# A helical minibinder against a *Neobacillus* WXG100 protein

A tryptophan in a loop stands out in this otherwise helical binding site. The target is a WXG100 family type VII secretion target from *Neobacillus*, possibly one domain of the protein, and the binder has 90 residues in three helices. All structures and outcomes here are computed, and none has been confirmed by experiment.

Target sequence: MSDFIKVDTARVSSAAKNIANYNSVIRDDFSSVESAMRVLNNAWDGAAASRAMSAFHEIRNAFHEPRYEVLQNYVAFLQQTVDPGYTQTEKTNTSLSKLFL

Starting binder: DKDKDKDKDLEKIVELEKELVDLLKEIKKEAEKGGDPEAIFKLLVKLVDVMIRLLEEMAQNDVFKPLKPPIEKILELLKEFKKELEKDAQ

Structure prediction before any mutation:
Amino acid sequence: MSDFIKVDTARVSSAAKNIANYNSVIRDDFSSVESAMRVLNNAWDGAAASRAMSAFHEIRNAFHEPRYEVLQNYVAFLQQTVDPGYTQTEKTNTSLSKLFL
Amino acid sequence: DKDKDKDKDLEKIVELEKELVDLLKEIKKEAEKGGDPEAIFKLLVKLVDVMIRLLEEMAQNDVFKPLKPPIEKILELLKEFKKELEKDAQ
């Protein structure tokens, strides 16, 4: 009976920092990969090249970007409402409706 | 800043985020070498697998509980997409 299911400010703040860092890194890496693949696509020929490029764009547009938006909005909300350095600062209302794009 | 290495709830999520970054860098490196489309496609299938595992870990973590509905919607579609990729990779 020692386990308590509770979420505390330190755990939430740590998660927000982690996710914000990786969201930014992953978005930048997707952009870098796209640039490299576009240069290569001019030299590629055939169905295998078209399939790889199509798969990359589907991953980026249909799955990464919705994931990025959902997480970024949640991180912004958490940093405004649960940041230990600003717990007594006036909190801003972040629209959670963007979490369901 | 808290030491994330001592937060077991987030440790698996961090590992998967790092795997995602590493795969993206591997795909970029392959493309910059004038890469083989088949090799890049196989890496993209791995990328999808890591994305699925990452979203599953997030959906199970209480910190992300408000995000569970949109995360599970993305997961369902992403798992269908993975099946299509694996069918085409034959």
């Amino acid at each position: 009976m020692s386990d308590f299911i509770k979420v505390d400010t330190a755990r939430v703040s740590s998660a927000a920092k982690n996710i914000a860092n990786y969201n930014s890194v992953i978005r930048d890496d997707f952009s870098s990969v796209e640039s490299a693949m576009r240069v290569l696509n001019n030299a590629w020929d055939g169905a295998a090249a078209s399939r790889a490029m199509s798969a990359f764009h589907e991953i980026r547009n249909a799955f990464h970007e919705p994931r990025y938006e959902v997480l970024q909005n949640y991180v912004a909300f958490l940093q405004q409402t649960v940041d230990p350095g600003y717990t007594q600062t006036e909190k801003t209302n972040t629209s959670l409706s963007k979490l369901f794009l | 800043d808290k030491d994330k290495d001592k937060d077991k709830d987030l440790e698996k999520i961090v590992e998967l985020e790092k795997e995602l970054v590493d795969l993206l860098k591997e795909i970029k490196k392959e493309a910059e070498k004038g890469g083989d489309p088949e090799a890049i496609f196989k890496l993209l299938v791995k990328l999808v697998d890591v994305m699925i595992r990452l979203l599953e870990e997030m959906a199970q973590n209480d910190v992300f509980k408000p995000l569970k509905p949109p995360i599970e919607k993305i997961l369902e579609l992403l798992k269908e997409f993975k099946k299509e990729l694996e069918k085409d990779a034959q």

That tryptophan is target Trp44. It meets the turn between binder helices 1 and 2, while binder helix 3 lies against target Phe63. Each variant is made from, and compared with, the working design, the best one so far. Target residues are marked as such, and all others belong to the binder.

## Isoleucine in place of Leu10, leucine in place of Val21, histidine in place of Leu24, proline in place of Val63

These replacements are expected to hurt, so the starting binder remains the working design. Leu24 in helix 1 lies against target Asp29, Phe30 and Val33, whereas the more polar histidine touches target Ile26 and Phe30. Proline, which has no backbone NH, loses the loop's hydrogen bond to target Tyr74. Either change could outweigh the wider reach of Leu21. Ile10 shifts from target Ala15 to Leu78.

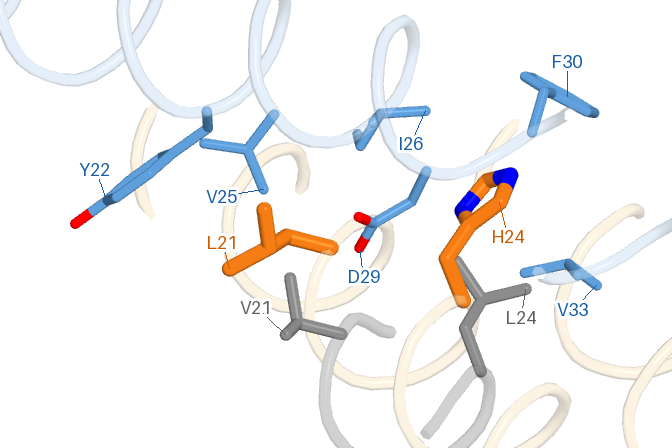
Histidine in place of Leu24 and leucine in place of Val21 near target Tyr22, Ile26 and Phe30, with old side chains gray, new ones orange and target residues blue. Dashes in these pictures mark polar contacts in a single prediction; some don't hold up in repeat predictions, and the text doesn't count them.

## Methionine in place of Leu24 and Ala31, leucine in place of Gly34, tryptophan in place of Asn61

This variant is expected to hurt and is set aside. Met24 keeps leucine's partners and Met31 adds target Val33 and Leu40, but Leu34 finds no lasting contact. Trp61 exchanges a hydrogen bond to target Arg11 for packing against target Tyr74. Losing that bond, or the flexibility of a loop glycine, may cost more than the added bulk returns.

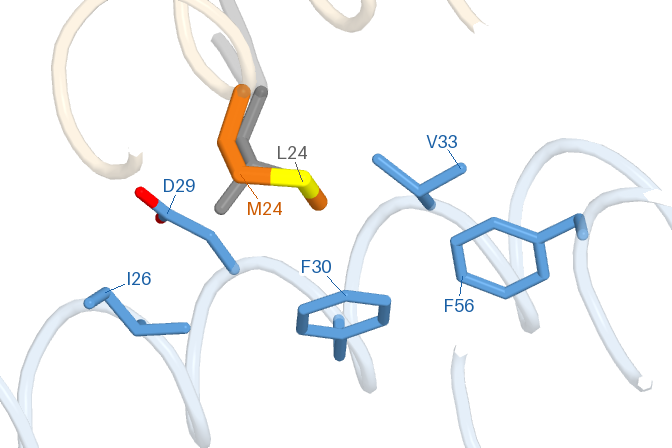
Methionine in place of Leu24 beside target Asp29, Phe30 and Val33.

## Isoleucine in place of Val14, leucine in place of Ile74

The pair is expected to help and enters the working design. With one more carbon, Ile14 in helix 1 keeps target Tyr22 and also reaches target Ile19, plausibly covering more nonpolar surface. Leu74 in helix 3 stays against target Pro66 and Arg67, though it loses target Phe63 in this model. Neither replacement is tested alone.

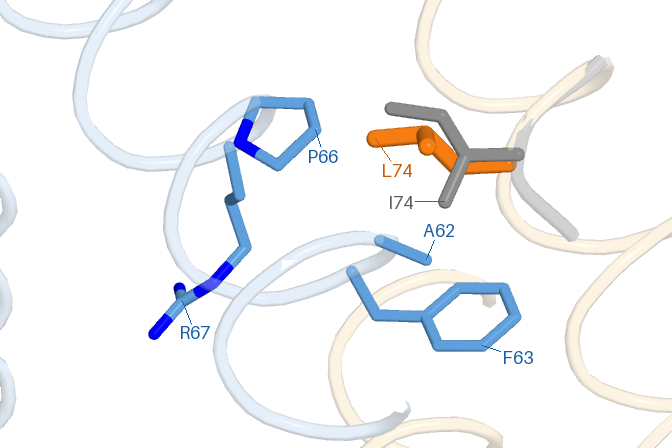
Leucine in place of Ile74 near target Phe63, Pro66 and Arg67.

## Leucine in place of Ile14, arginine in place of Glu17, isoleucine in place of Val63, valine in place of Leu78

Together these are expected to hurt badly, and none is kept. The variant has no reliably predicted placement on the target, so its contacts cannot be read. In the working design Glu17 forms a salt bridge with target Arg67, which makes charge reversal a reasonable suspect. The other replacements reshape side chains that touch target Tyr22, Ala15 and Phe63, and may contribute.

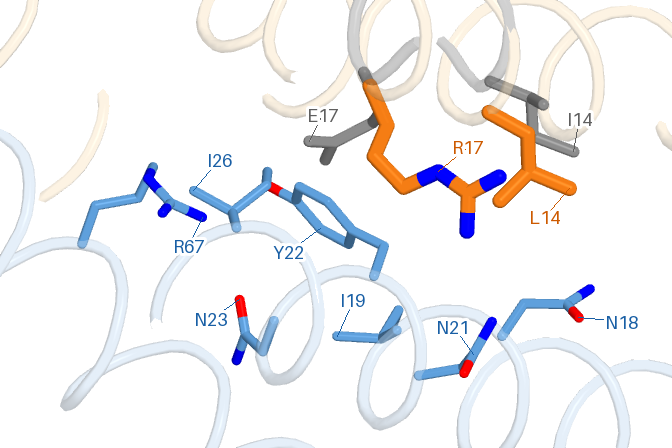
Arginine in place of Glu17 and leucine in place of Ile14, shown with target Ile19, Tyr22 and Arg67.

## Glutamate in place of Leu20, isoleucine in place of Val21, leucine in place of Ala31, aspartate in place of Asn61

This set is expected to help, and all four replacements join the working design. Glu20 keeps leucine's contact with target Ile26 and takes over the salt bridge to target Arg67 from Glu17, which now hydrogen-bonds to the backbone of target Asn23. Ile21 spans target Tyr22, Val25 and Ile26.

At the end of helix 1, alanine touches only target Ala36 and Met37, while leucine extends to target Leu40 and Trp44. Asp61 gives a previously unengaged loop position a hydrogen bond to target Tyr74. Fuller nonpolar packing and well-placed acids probably share the credit.

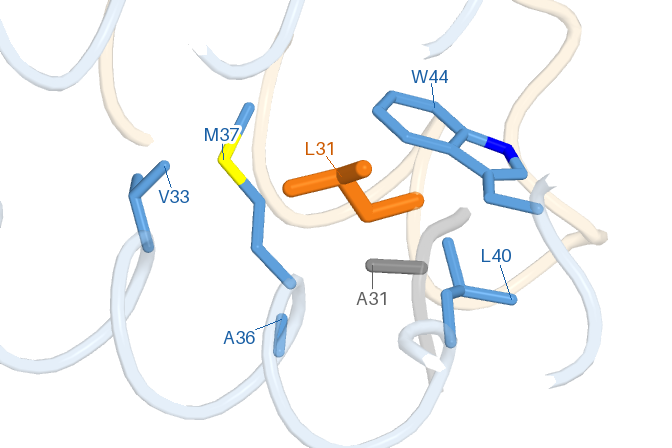
Leucine in place of Ala31 among target Ala36, Met37, Leu40 and Trp44.

## Lysine in place of Glu17, leucine in place of Ile21

A large loss is predicted: the pair is expected to hurt badly and is dropped. Leu21 touches the same residues as isoleucine. Lys17 still hydrogen-bonds to target Asn23, but brings a positive charge close to target Arg67. Repulsion is the likelier explanation, although an effect of leucine's shape cannot be excluded.

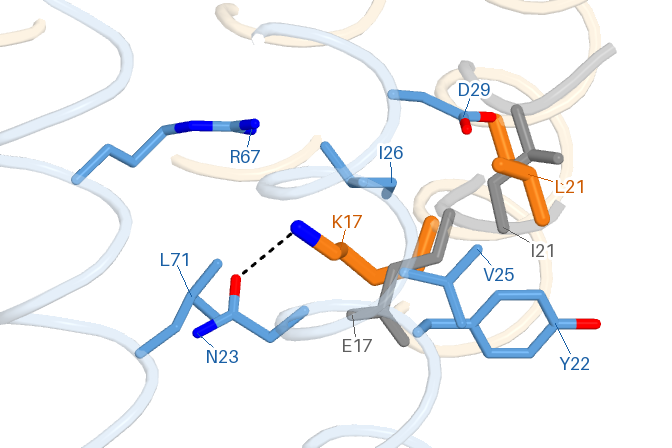
Lysine in place of Glu17 and leucine in place of Ile21 near target Tyr22, Ile26 and Arg67.

## Proline in place of Lys6, arginine in place of Glu17, alanine in place of Glu20, lysine in place of Leu74

These changes are expected to hurt severely, leaving the working design as it is. Arg17 sits near the like charge of target Arg67, and Ala20 cannot form the salt bridge to it. Lys74 keeps target Pro66 but loses target Phe63 and Arg67. The surroundings of that arginine thus become much more positive, a likely cause. Position 6 only grazes the target with either residue, though proline may disturb helix 1.

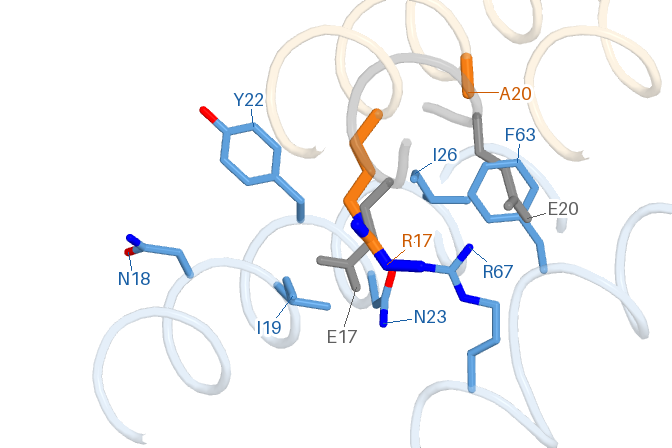
Arginine in place of Glu17 and alanine in place of Glu20 near target Ile26, Phe63 and Arg67.

## Glutamine in place of Glu17, tryptophan in place of Leu67

The variant is expected to make little difference and is not adopted. Gln17 preserves the packing against target Ile19, Tyr22 and Ile26, and its hydrogen bond moves to the backbone of target Ile19. Position 17 therefore seems not to need a negative charge in this design. Trp67 in helix 3 adds target Val70 and Phe77 without an evident return.

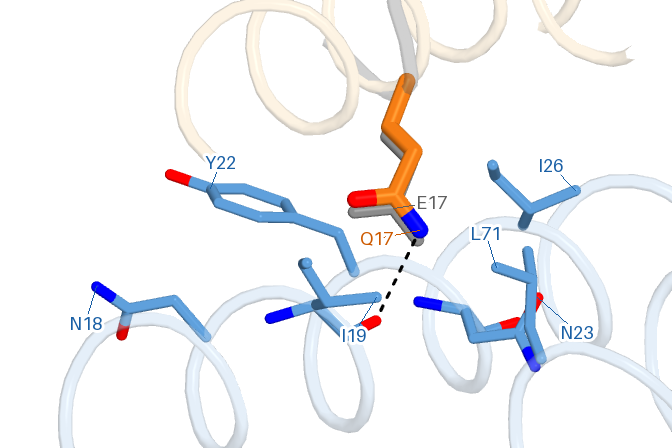
Glutamine in place of Glu17 beside target Ile19, Tyr22 and Ile26.

## Valine in place of Ile14, glutamine in place of Glu17, leucine in place of Glu20, asparagine in place of Asp61

This combination is expected to hurt and is not carried forward. Val14 retains target Tyr22 but loses target Asn18 and Ile19. Leu20 gives up the salt bridge to target Arg67, and Asn61 the hydrogen bond to target Tyr74. Since Gln17 is tolerated in the previous variant, these three returns to starting residues are the more probable cause.

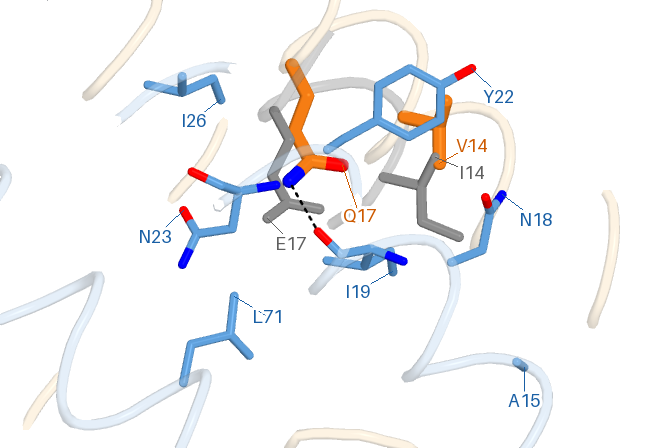
Glutamine in place of Glu17 and valine in place of Ile14 near target Asn18, Ile19 and Tyr22.

## Glutamine in place of Glu17, valine in place of Ile21, arginine in place of Lys25, alanine in place of Lys28

These are expected to neither help nor hurt, so the working design stands. Gln17 behaves as before, and Arg25 preserves lysine's salt bridge to target Asp29. Val21 keeps only target Val25, while Ala28 loses the hydrogen bond to target Ser32. The lost contacts appear dispensable, unless the other replacements compensate.

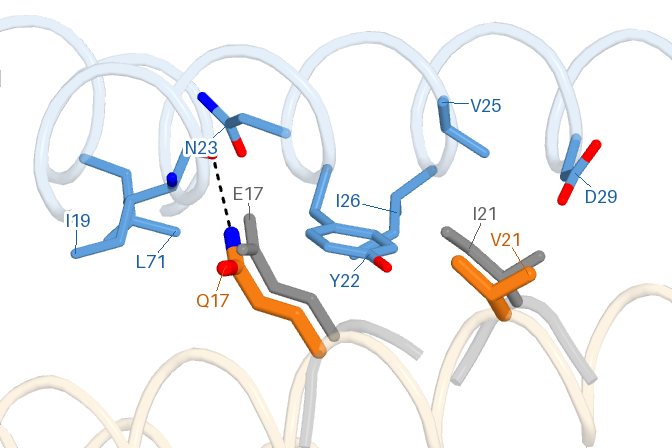
Glutamine in place of Glu17 and valine in place of Ile21 near target Tyr22, Val25 and Ile26.

## Leucine in place of Asp3, arginine in place of Lys25

No clear effect is expected, and neither replacement is kept. Leucine removes a negative charge near target Asp8 but only brushes target Val12 and Val82. Arg25 again pairs with target Asp29. The repulsion at the tip of helix 1 may matter little because solvent can screen it.

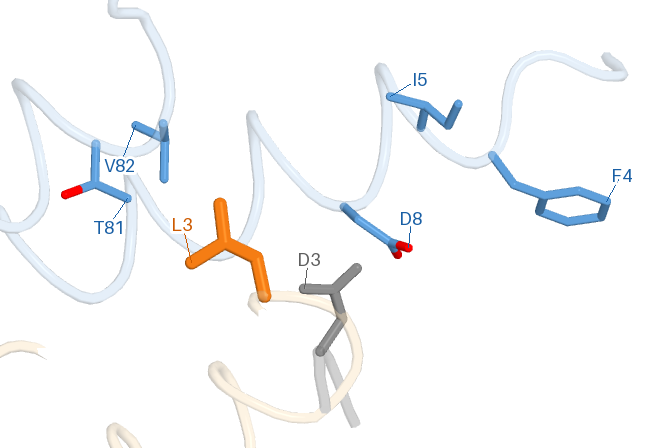
Leucine in place of Asp3 near target Asp8 and Val82.

## Arginine in place of Pro37, glutamate in place of Leu78

The pair is expected to leave binding about the same and is passed over. At the start of helix 2, Arg37 keeps target Trp44 and Ala48, loses target Ala49 and gains a salt bridge to target Asp45. Glu78 still touches target Phe63. Leu31 loses target Trp44, so gains and losses may cancel.

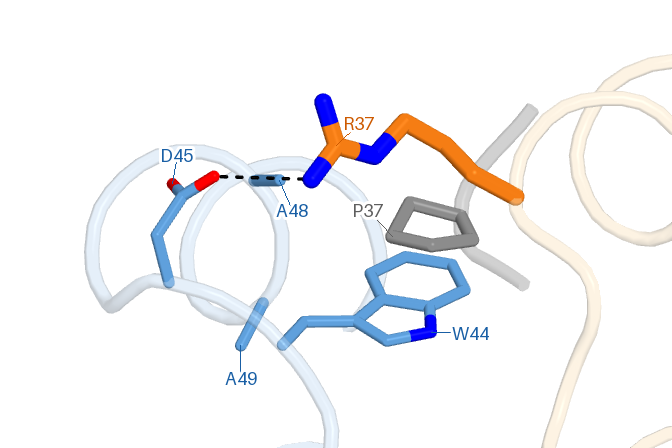
Arginine in place of Pro37 beside target Trp44, Asp45 and Ala48.

## Phenylalanine in place of Ile13, histidine in place of Ile21

Little change is expected here, and the working design stays. Phe13 touches target Ile19 just as isoleucine does. His21 trades packing against target Tyr22 and Ile26 for a hydrogen bond to target Asp29, while Glu17 regains its salt bridge to target Arg67. Position 21 apparently accepts a polar residue that finds a partner.

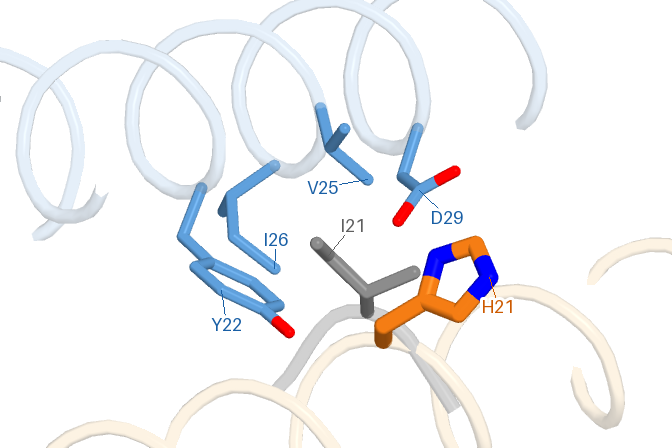
Histidine in place of Ile21 near target Val25 and Asp29.

## Isoleucine in place of Glu11, valine in place of Leu44

This variant is expected to have no appreciable effect and is not retained. Position 11 makes no persistent contact with either side chain. Leu44 in helix 2 rests against target Ala52, Ala55, Phe56 and Ile59, a patch that the shorter valine hardly reaches. Leu24 gains target Phe56, which may partly make up the difference.

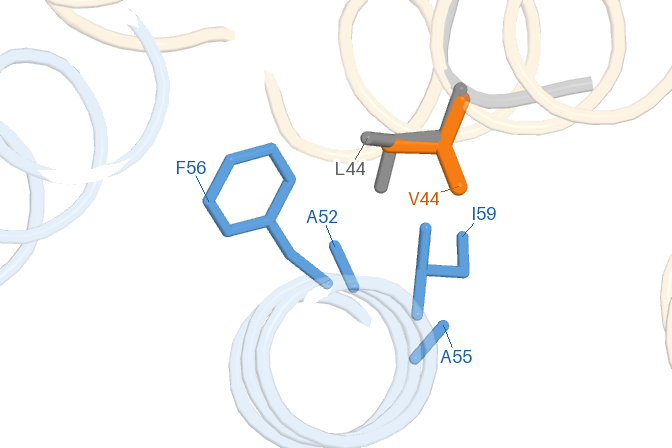
Valine in place of Leu44 facing target Ala52, Ala55, Phe56 and Ile59.

## Methionine in place of Pro37, leucine in place of Ile40

The expected effect is again neutral, and the pair is left out. Both new side chains stay against target Trp44. Met37 loses target Ala49, and Leu40 adds target Met37. The indole ring seems to accept differently shaped neighbours, provided they offer nonpolar surface.

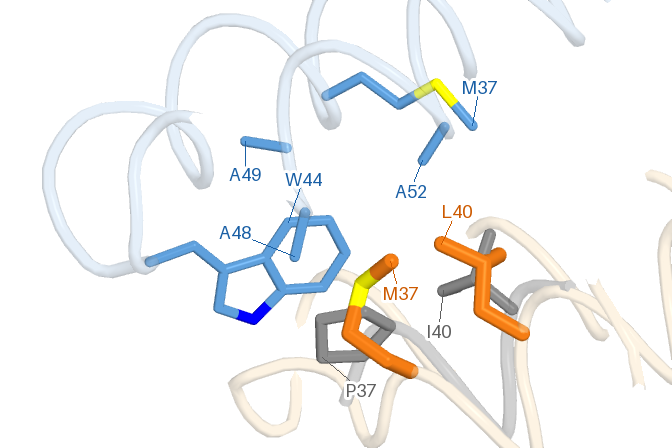
Methionine in place of Pro37 and leucine in place of Ile40 around target Met37, Trp44 and Ala48.

## Asparagine in place of Lys28 and Leu31

The two asparagines are expected to hurt and are discarded. Asn28 keeps the hydrogen bond to target Ser32. Asn31 still touches target Ala36 and Leu40 but loses target Met37 and Trp44. Because position 28 tolerates alanine in an earlier variant, the polar amide in this nonpolar patch is the likelier cause.

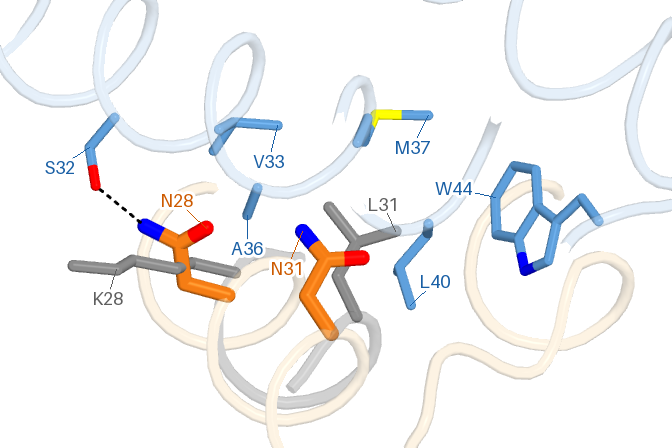
Asparagine in place of Leu31 and Lys28 near target Ser32, Met37, Leu40 and Trp44.

## The resulting design

The best design overall is the starting binder with Ile14, Glu20, Ile21, Leu31, Asp61 and Leu74. It is predicted to bind better than the start, with a confidently modelled interface.

Final binder: DKDKDKDKDLEKIIELEKEEIDLLKEIKKELEKGGDPEAIFKLLVKLVDVMIRLLEEMAQDDVFKPLKPPIEKLLELLKEFKKELEKDAQ

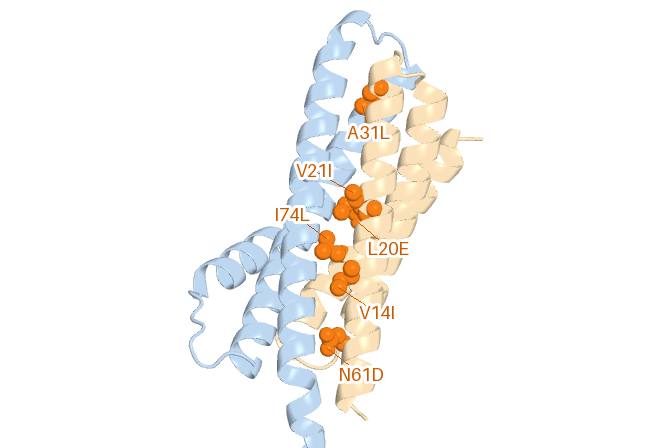
The final complex, with the target pale blue, the binder pale orange and side chains that differ from the start as orange spheres.

## What this target wants from a binder

The predictions favor a long nonpolar face with a few polar partners, though most of the evidence comes from combined replacements. On helix 1, that means isoleucine at 14 against target Ile19 and Tyr22, leucine at 24 against target Phe30, and leucine at 31 reaching toward target Trp44. Met51, Leu74, Leu77 and Phe81 surround target Phe63, although only position 74 among them is varied.

Among polar residues, the predictions favor glutamate at 20 to pair with target Arg67, glutamate or glutamine at 17, and aspartate at 61 to hydrogen-bond with target Tyr74. Positions 3, 11, 13, 21, 25, 28, 37, 40, 44, 67 and 78 tolerate at least one alternative without a predicted gain.

The clearest thing to avoid is positive charge near target Arg67, since every variant with lysine or arginine at 17 is expected to hurt badly. Removing the acid at 20, or putting a polar residue at 24 or 31, also accompanies weaker predicted binding.